# Antibody edits against citrate lyase subunit gamma

The target is citrate lyase subunit gamma from an unclassified Oceanispirochaeta: MQRSSDLETSAGSTGKSDVLVTVQRIKGDLKIELKSTLKNLYSESQKLIIKDTVNKLKEDHLLISVEDNQALDFVLKARLKAAVSALQRTEESS

The starting antibody Fv is: VH: QVQLQQPGTDLVKPGASVKLSCKASGYNILEHFMHWVKQRPGQGLEWIGNIFPGDGETNQNEKFKNKATLTVDKSSSTAYMHLSSLTSEDSAVYYCAILDPFLNYWGQGTTLTVSS VL: DIVMTQSQKFMSTSVGDRVSVTCKASQNVGISVAWYQQKPGQSPKALIYSASYRYSGVPDRFTGSGSGTDFTLTISDVQSEDLTEYFCEQAYLSSMTFGGGTKLEIK

Predicted starting complex, target first:
Amino acid sequence: MQRSSDLETSAGSTGKSDVLVTVQRIKGDLKIELKSTLKNLYSESQKLIIKDTVNKLKEDHLLISVEDNQALDFVLKARLKAAVSALQRTEESS
Amino acid sequence: QVQLQQPGTDLVKPGASVKLSCKASGYNILEHFMHWVKQRPGQGLEWIGNIFPGDGETNQNEKFKNKATLTVDKSSSTAYMHLSSLTSEDSAVYYCAILDPFLNYWGQGTTLTVSS
Amino acid sequence: DIVMTQSQKFMSTSVGDRVSVTCKASQNVGISVAWYQQKPGQSPKALIYSASYRYSGVPDRFTGSGSGTDFTLTISDVQSEDLTEYFCEQAYLSSMTFGGGTKLEIK
Repeated sequence: MQRSSDLETSAGSTGKSDVLVTVQRIKGDLKIELKSTLKNLYSESQKLIIKDTVNKLKEDHLLISVEDNQALDFVLKARLKAAVSALQRTEESS
Repeated sequence: QVQLQQPGTDLVKPGASVKLSCKASGYNILEHFMHWVKQRPGQGLEWIGNIFPGDGETNQNEKFKNKATLTVDKSSSTAYMHLSSLTSEDSAVYYCAILDPFLNYWGQGTTLTVSS
Repeated sequence: DIVMTQSQKFMSTSVGDRVSVTCKASQNVGISVAWYQQKPGQSPKALIYSASYRYSGVPDRFTGSGSGTDFTLTISDVQSEDLTEYFCEQAYLSSMTFGGGTKLEIK
């Protein structure tokens, strides 16, 4: 995987019921790396939330790293939106 | 120290509109959905929808699509719910809430009475 | 539109008993289910998230279980303050719905 910049941003935590989402630009298509304490039960809904959210933000070419500790779907969405927004602001100011 | 401040009561006439407020403090409002929940007297809880203050995205129960409009004023950290074309069916307690498991807080609710 | 069904509106129990409140989702919601307690005149209080995990400060006698469509809140060694109302709630994807509620009453 090849990055298009050194910038990465994150939101959230690995604490109980939370999720840590880290995003950075890459040259290829959207890539999702998902670690979940309940990965077999949650992973499909989490992938759907991530893909839908990125599409609504009109983004692609992101590496999205998700470290989930039993977050609800709307919590994951909120963390992802926050991390992407921070990345966009950081890119604008550099 | 999270606080969700709602007015205690509001009395309105049928056919009118009302704008219910929820002033949030003690947490980062840009990182959490704000939820709205209806409870008629002696009945269960009904999710109306939520709003993400960071970008204004809303998600709503289809039942309330034409009844409730959710907005937020980021500068005052205040969420609003506008209810239109009020009927007696709209008489209820309305809660705002943060429903994140690690940050679960409910306002005290606003009791809305729609009476002729 | 995901319907959460609590088939028993009322359940009778006694202090010291074990009681199970059930909730059924109209479709697979994984483990995206929470349980709330509500006492008269008060806002709901969260008990369980992600089907089985207790919120901080919630007594050990409250346990949640289930996944997919069938969910259970079990109260062991029921206390008098537990004789109130319980709601399940799903938060799958971008929607949320509550069950109709189950009131626990003294037998």

The site centres on a target helix carrying Phe74, Val75, Lys77, Ala78, Arg79 and Lys81. Nearby lie the Gln70–Leu72 loop, Lys16–Asp18 and Tyr42. Numbering is sequential along each chain. All structures and binding outcomes here are computed, not measured, and may be mistaken. Each candidate is made from the incumbent, the best design so far, and compared with it.

## Heavy-chain p.Phe33Arg and p.Asp100Ser, light-chain p.Leu93Ile

In what direction, if any, would these edits move predicted binding?

Result: Sharply downward. In the incumbent, heavy-chain Phe33 rests on target Phe74, Lys77 and Ala78, heavy-chain Asp100 meets Val75, and light-chain Leu93 contacts Ser45 and Asp73. The candidate cannot be placed reliably. Arginine may suit this greasy, lysine-flanked patch poorly, but no edit is isolated.

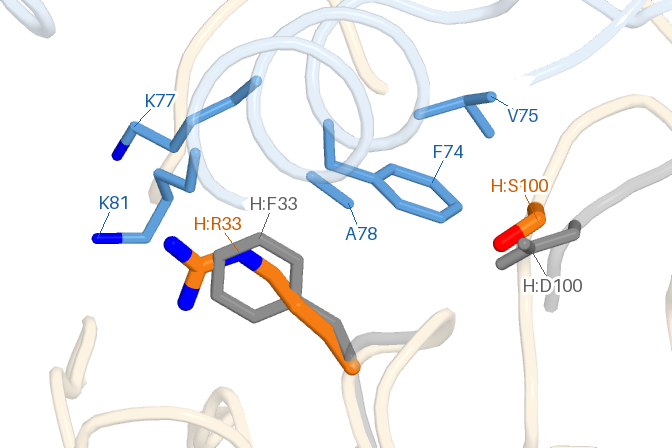
Heavy-chain p.Phe33Arg and p.Asp100Ser are overlaid on the earlier pose near target Phe74, Val75 and Lys77, with old side chains gray, new ones orange and target residues blue. In every panel, a dashed line is a polar contact in that particular model; some don't hold up in repeat predictions, and the text doesn't count them.

## Heavy-chain p.Glu57Asp, light-chain p.Ile31Trp

Is this pair a predicted gain, loss or wash?

Result: A gain, and the new incumbent. The shorter Asp57 in CDR-H2 keeps the salt bridge to target Lys81 but gives up Lys77. Trp31 in CDR-L1 retains target Leu38 and Tyr42 and adds Gln70. Its broad ring may outweigh the polar contacts lost, though either edit could be responsible.

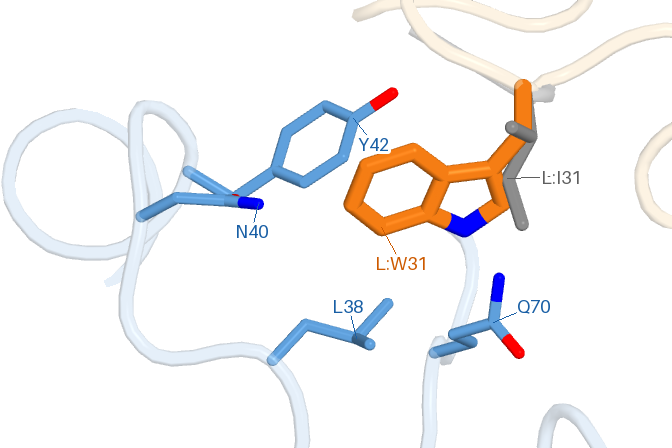
Light-chain p.Ile31Trp is shown near target Leu38, Tyr42 and Gln70, with the old binder overlaid on the new pose.

## Light-chain p.Tyr92Asn

If this edit goes in, does predicted binding go down?

Result: Yes, steeply. Tyr92 in CDR-L3 lies against target Tyr42, whereas asparagine only grazes Asp73. Packing on target Leu72 and Val75 also diminishes. A small amide apparently cannot replace the ring.

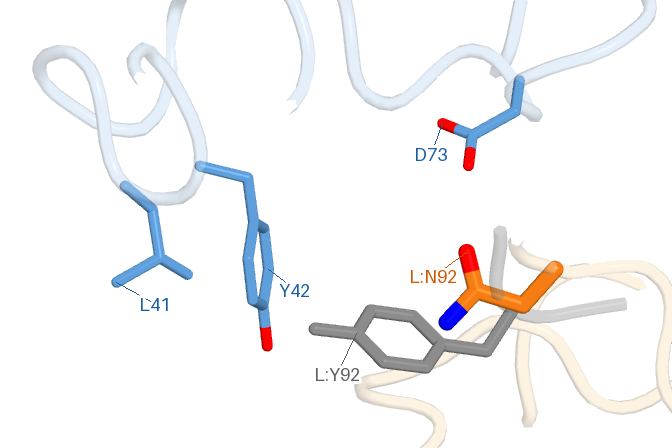
Light-chain p.Tyr92Asn is shown with target Leu41, Tyr42 and Asp73.

## Light-chain p.Leu93Phe

What does this edit do to the modelled interaction?

Result: It loosens it. Phenylalanine in CDR-L3 meets target Ser45, but the backbone hydrogen bond from Leu93 to target Asp73 disappears, as does light-chain Tyr53's bond to Gln70. The bulkier side chain may shift the light chain.

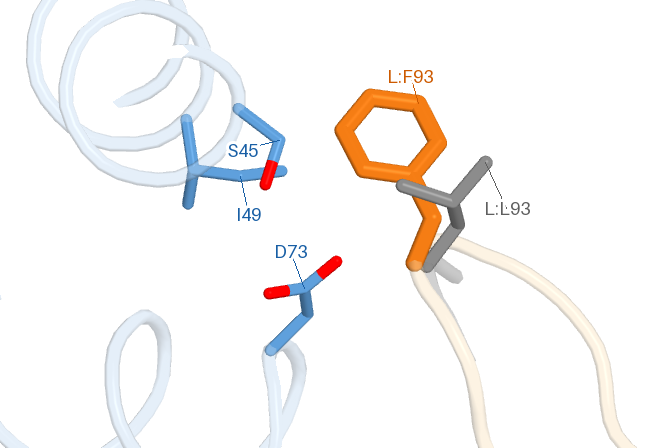
Light-chain p.Leu93Phe is shown with target Ser45, Ile49 and Asp73.

## Heavy-chain p.Asp55Leu, light-chain p.Asn28Ser

What verdict does this pair earn for predicted binding?

Result: Strongly unfavourable. No dependable pose emerges. Asp55 in CDR-H2 pairs with target Lys81, while Asn28 in CDR-L1 has no consistent contact. Removing the charge is the likelier cause, though it is not tested alone.

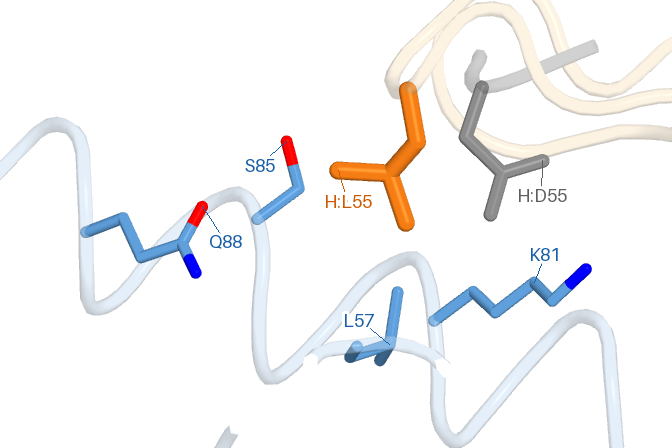
Heavy-chain p.Asp55Leu is shown with target Leu57, Lys81 and Ser85.

## Heavy-chain p.Asp100Gly, light-chain p.Trp31Ile

What consequence do these edits have for computed binding?

Result: It becomes much weaker. Glycine in CDR-H3 loses Asp100's contact with target Val75. Isoleucine in CDR-L1 keeps Gln70 but, unlike tryptophan, misses Leu38 and Tyr42. Both edits remove interface surface, so both may contribute.

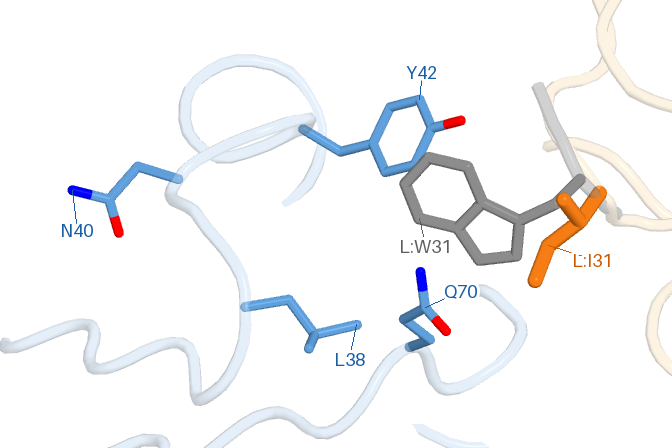
Light-chain p.Trp31Ile is shown with target Leu38, Tyr42 and Gln70.

## Heavy-chain p.Asn59Gln

Which way, if any, would this edit move predicted binding?

Result: Upward, and the candidate becomes the incumbent. Asn59 in CDR-H2 hydrogen-bonds to target Lys77, while the longer glutamine merely brushes it. The contacts do not explain the improvement.

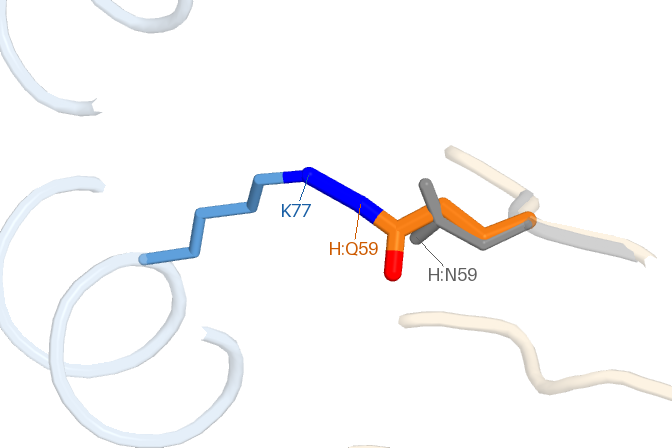
Heavy-chain p.Asn59Gln is shown with target Lys77.

## Heavy-chain p.Leu99Phe, light-chain p.Tyr92Phe

A quick check on this pair: predicted gain, loss or wash?

Result: A loss. Phe99 in CDR-H3 presses on target Phe74, which leucine only skims, and light-chain Phe92 adds Leu41 to its Tyr42 contact. However, heavy-chain residues 100–102 lose packing on target Val75, Leu72 and Ser17, suggesting a displaced loop.

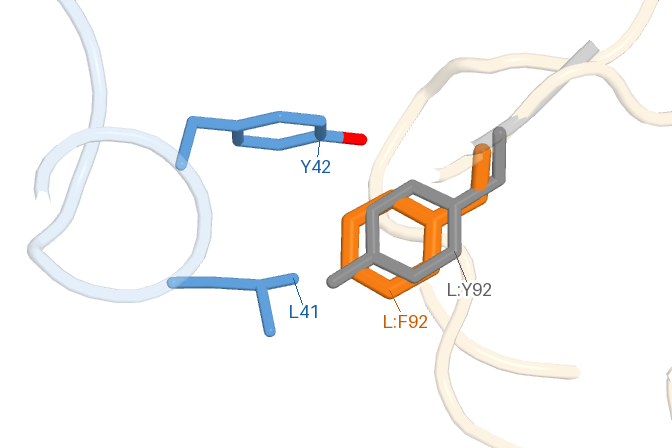
Light-chain p.Tyr92Phe is shown with target Leu41 and Tyr42.

## Heavy-chain p.Phe102Tyr, light-chain p.Trp31Asp and p.Ser50Val

With these edits in place, does predicted binding fall?

Result: Yes, it drops. Heavy-chain Tyr102 gains a hydrogen bond to target Arg79 but leaves Ser17. Light-chain Asp31 keeps the backbone bond to Tyr42 without tryptophan's packing on Leu41 and Tyr42. Val50 in CDR-L2 trades a hydrogen bond to Ser17 for contact with Gln70. The blame cannot be divided.

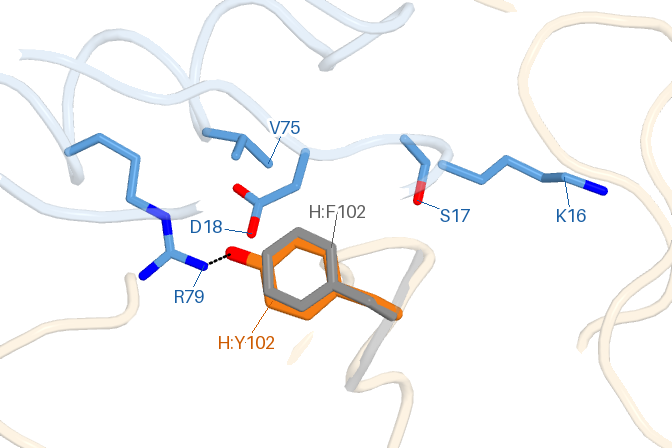
Heavy-chain p.Phe102Tyr is shown with target Ser17, Asp18, Val75 and Arg79.

## Heavy-chain p.His32Tyr

Can you say what this edit does to the modelled interaction?

Result: It loosens it. Either ring at this CDR-H1 position only grazes target Arg79. Heavy-chain Asp100 gains a salt bridge to Arg79 but leaves Val75, and its neighbours lose Leu72 and Ser17. The effect seems indirect, acting through CDR-H3.

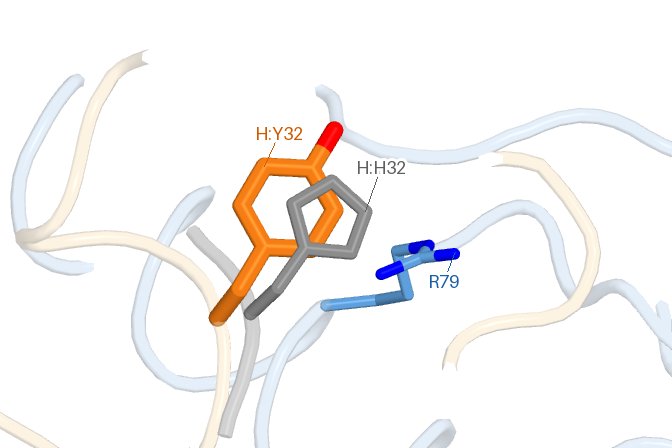
Heavy-chain p.His32Tyr is shown with target Arg79.

## Light-chain p.Tyr92Phe

What verdict would you give this edit alone for predicted binding?

Result: Neutral, so the incumbent stays. Phenylalanine keeps target Tyr42 and adds Leu41. Given the asparagine result, the ring seems to matter more than the hydroxyl. This also implicates heavy-chain p.Leu99Phe in the earlier pair's loss.

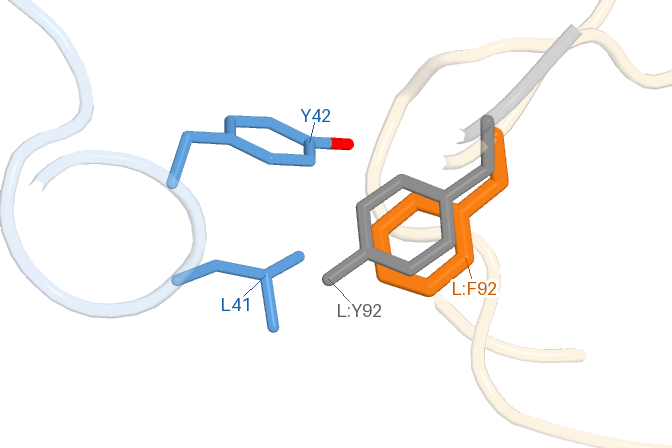
Light-chain p.Tyr92Phe is shown beside target Leu41 and Tyr42.

## Heavy-chain p.Phe33Tyr

What follows from this edit for computed binding?

Result: It becomes far weaker. Tyrosine in CDR-H1 keeps target Phe74, Lys77 and Ala78 and adds a hydrogen bond to Lys81, but heavy-chain Asp57 stops packing against that lysine. The hydroxyl may intrude there, although the contacts hardly explain so large a drop.

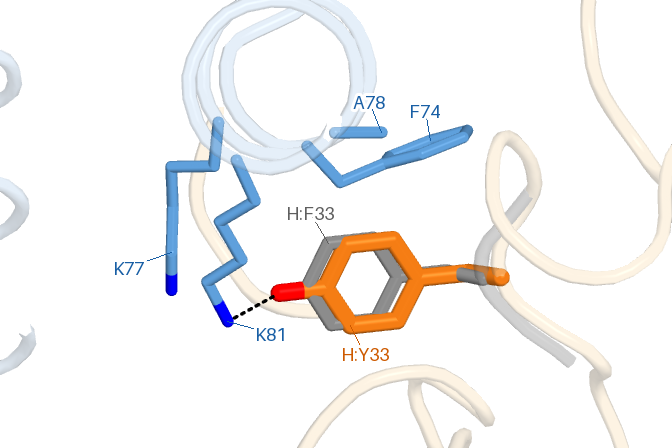
Heavy-chain p.Phe33Tyr is shown with target Phe74, Lys77, Ala78 and Lys81.

## Heavy-chain p.Asp100Phe, light-chain p.Gly30Arg

In what direction, if any, would this pair move predicted binding?

Result: Downward. Heavy-chain Phe100 extends beyond target Val75 to Phe74 and Ala78, and Arg30 in CDR-L1 leans on Tyr42, which glycine scarcely reaches. Yet heavy-chain His35 loses target Phe74 and light-chain Ala91 loses Leu72. Added bulk may displace existing contacts.

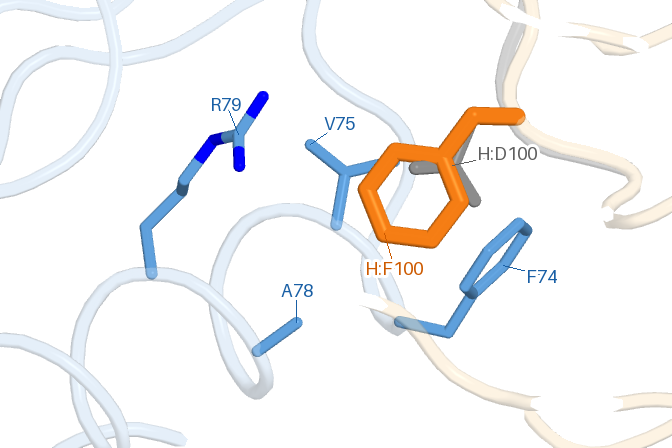
Heavy-chain p.Asp100Phe is shown with target Phe74, Val75, Ala78 and Arg79.

## Heavy-chain p.His32Asp

Is this edit a predicted gain, loss or wash?

Result: A large loss. Like histidine, aspartate only brushes target Arg79, forming no salt bridge, and heavy-chain Glu31 loses target Ala82. A ring may help support CDR-H1, though tyrosine shows that not just any ring suffices.

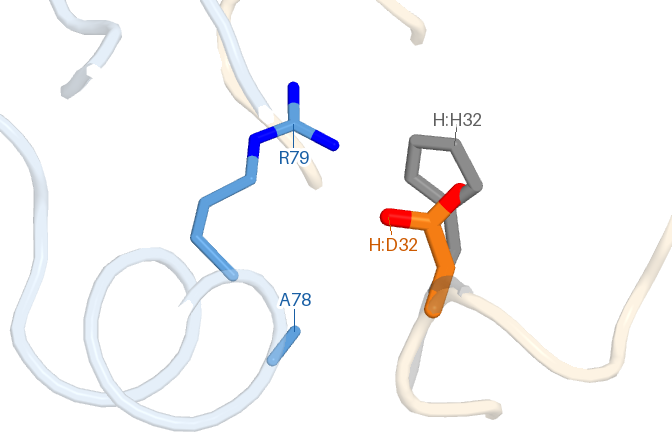
Heavy-chain p.His32Asp is shown with target Ala78 and Arg79.

## Heavy-chain p.His32Tyr, p.Phe102Gln and p.Asn104His

If these edits go in together, does predicted binding go down?

Result: No, it goes up, making this the incumbent. Gln102 in CDR-H3 gives up target Ser17, Val75 and Arg79, keeps Asp18 and hydrogen-bonds to the Lys16 backbone. Heavy-chain Asp100 gains a salt bridge to Arg79. Tyr32 remains marginal, and neither residue at 104 holds a contact. Since p.His32Tyr alone is unfavourable, the gain presumably requires one or both CDR-H3 edits.

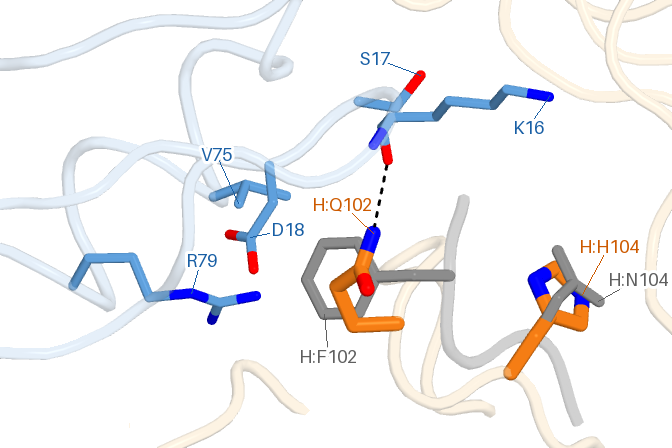
Heavy-chain p.Phe102Gln and p.Asn104His are shown with target Lys16, Asp18, Val75 and Arg79.

## Light-chain p.Tyr53Thr

What does this edit do to the modelled interaction?

Result: Nothing notable, and the incumbent stays. Tyr53 in CDR-L2 lies against target Lys16 and hydrogen-bonds to Gln70, while threonine just grazes Lys16. Light-chain Met96 also loses target Phe74. These contacts appear dispensable here.

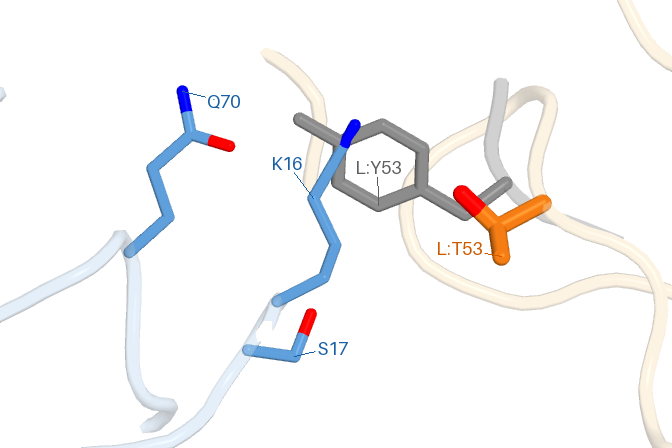
Light-chain p.Tyr53Thr is shown with target Lys16, Ser17 and Gln70.

## What the target wants

The best design carries heavy-chain p.His32Tyr, p.Glu57Asp, p.Asn59Gln, p.Phe102Gln and p.Asn104His, plus light-chain p.Ile31Trp. It is predicted to bind far better than the start, with a confidently modelled interface.

Its sequence is: VH: QVQLQQPGTDLVKPGASVKLSCKASGYNILEYFMHWVKQRPGQGLEWIGNIFPGDGDTQQNEKFKNKATLTVDKSSSTAYMHLSSLTSEDSAVYYCAILDPQLHYWGQGTTLTVSS VL: DIVMTQSQKFMSTSVGDRVSVTCKASQNVGWSVAWYQQKPGQSPKALIYSASYRYSGVPDRFTGSGSGTDFTLTISDVQSEDLTEYFCEQAYLSSMTFGGGTKLEIK

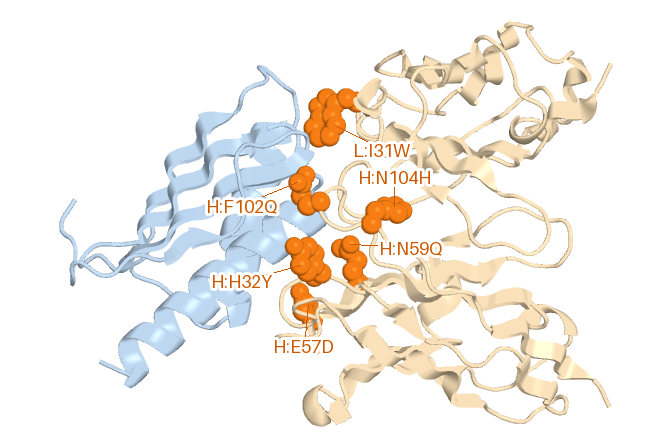
The final complex shows the target in pale blue, the binder in pale orange and the changed side chains as orange spheres.

On the heavy chain, the predictions favour phenylalanine at 33 against target Phe74 and Ala78, aspartates at 55 and 57 around Lys81, and glutamine at 59. They favour Asp100 beside Val75 and Arg79, and Gln102 toward Lys16. Support for positions 55, 57, 100 and 102 comes only from combined edits.

On the light chain, they favour aromatic rings near target Tyr42: tryptophan at 31, also tested only in combination, and tyrosine or phenylalanine at 92. Position 53 tolerates threonine.

They disfavour tyrosine at heavy-chain 33, aspartate or an unaccompanied tyrosine at heavy-chain 32, asparagine at light-chain 92, and phenylalanine at light-chain 93 or, probably, heavy-chain 99. A new contact alone is a poor guide, since the Asp100–Arg79 salt bridge appears in both losing and winning candidates.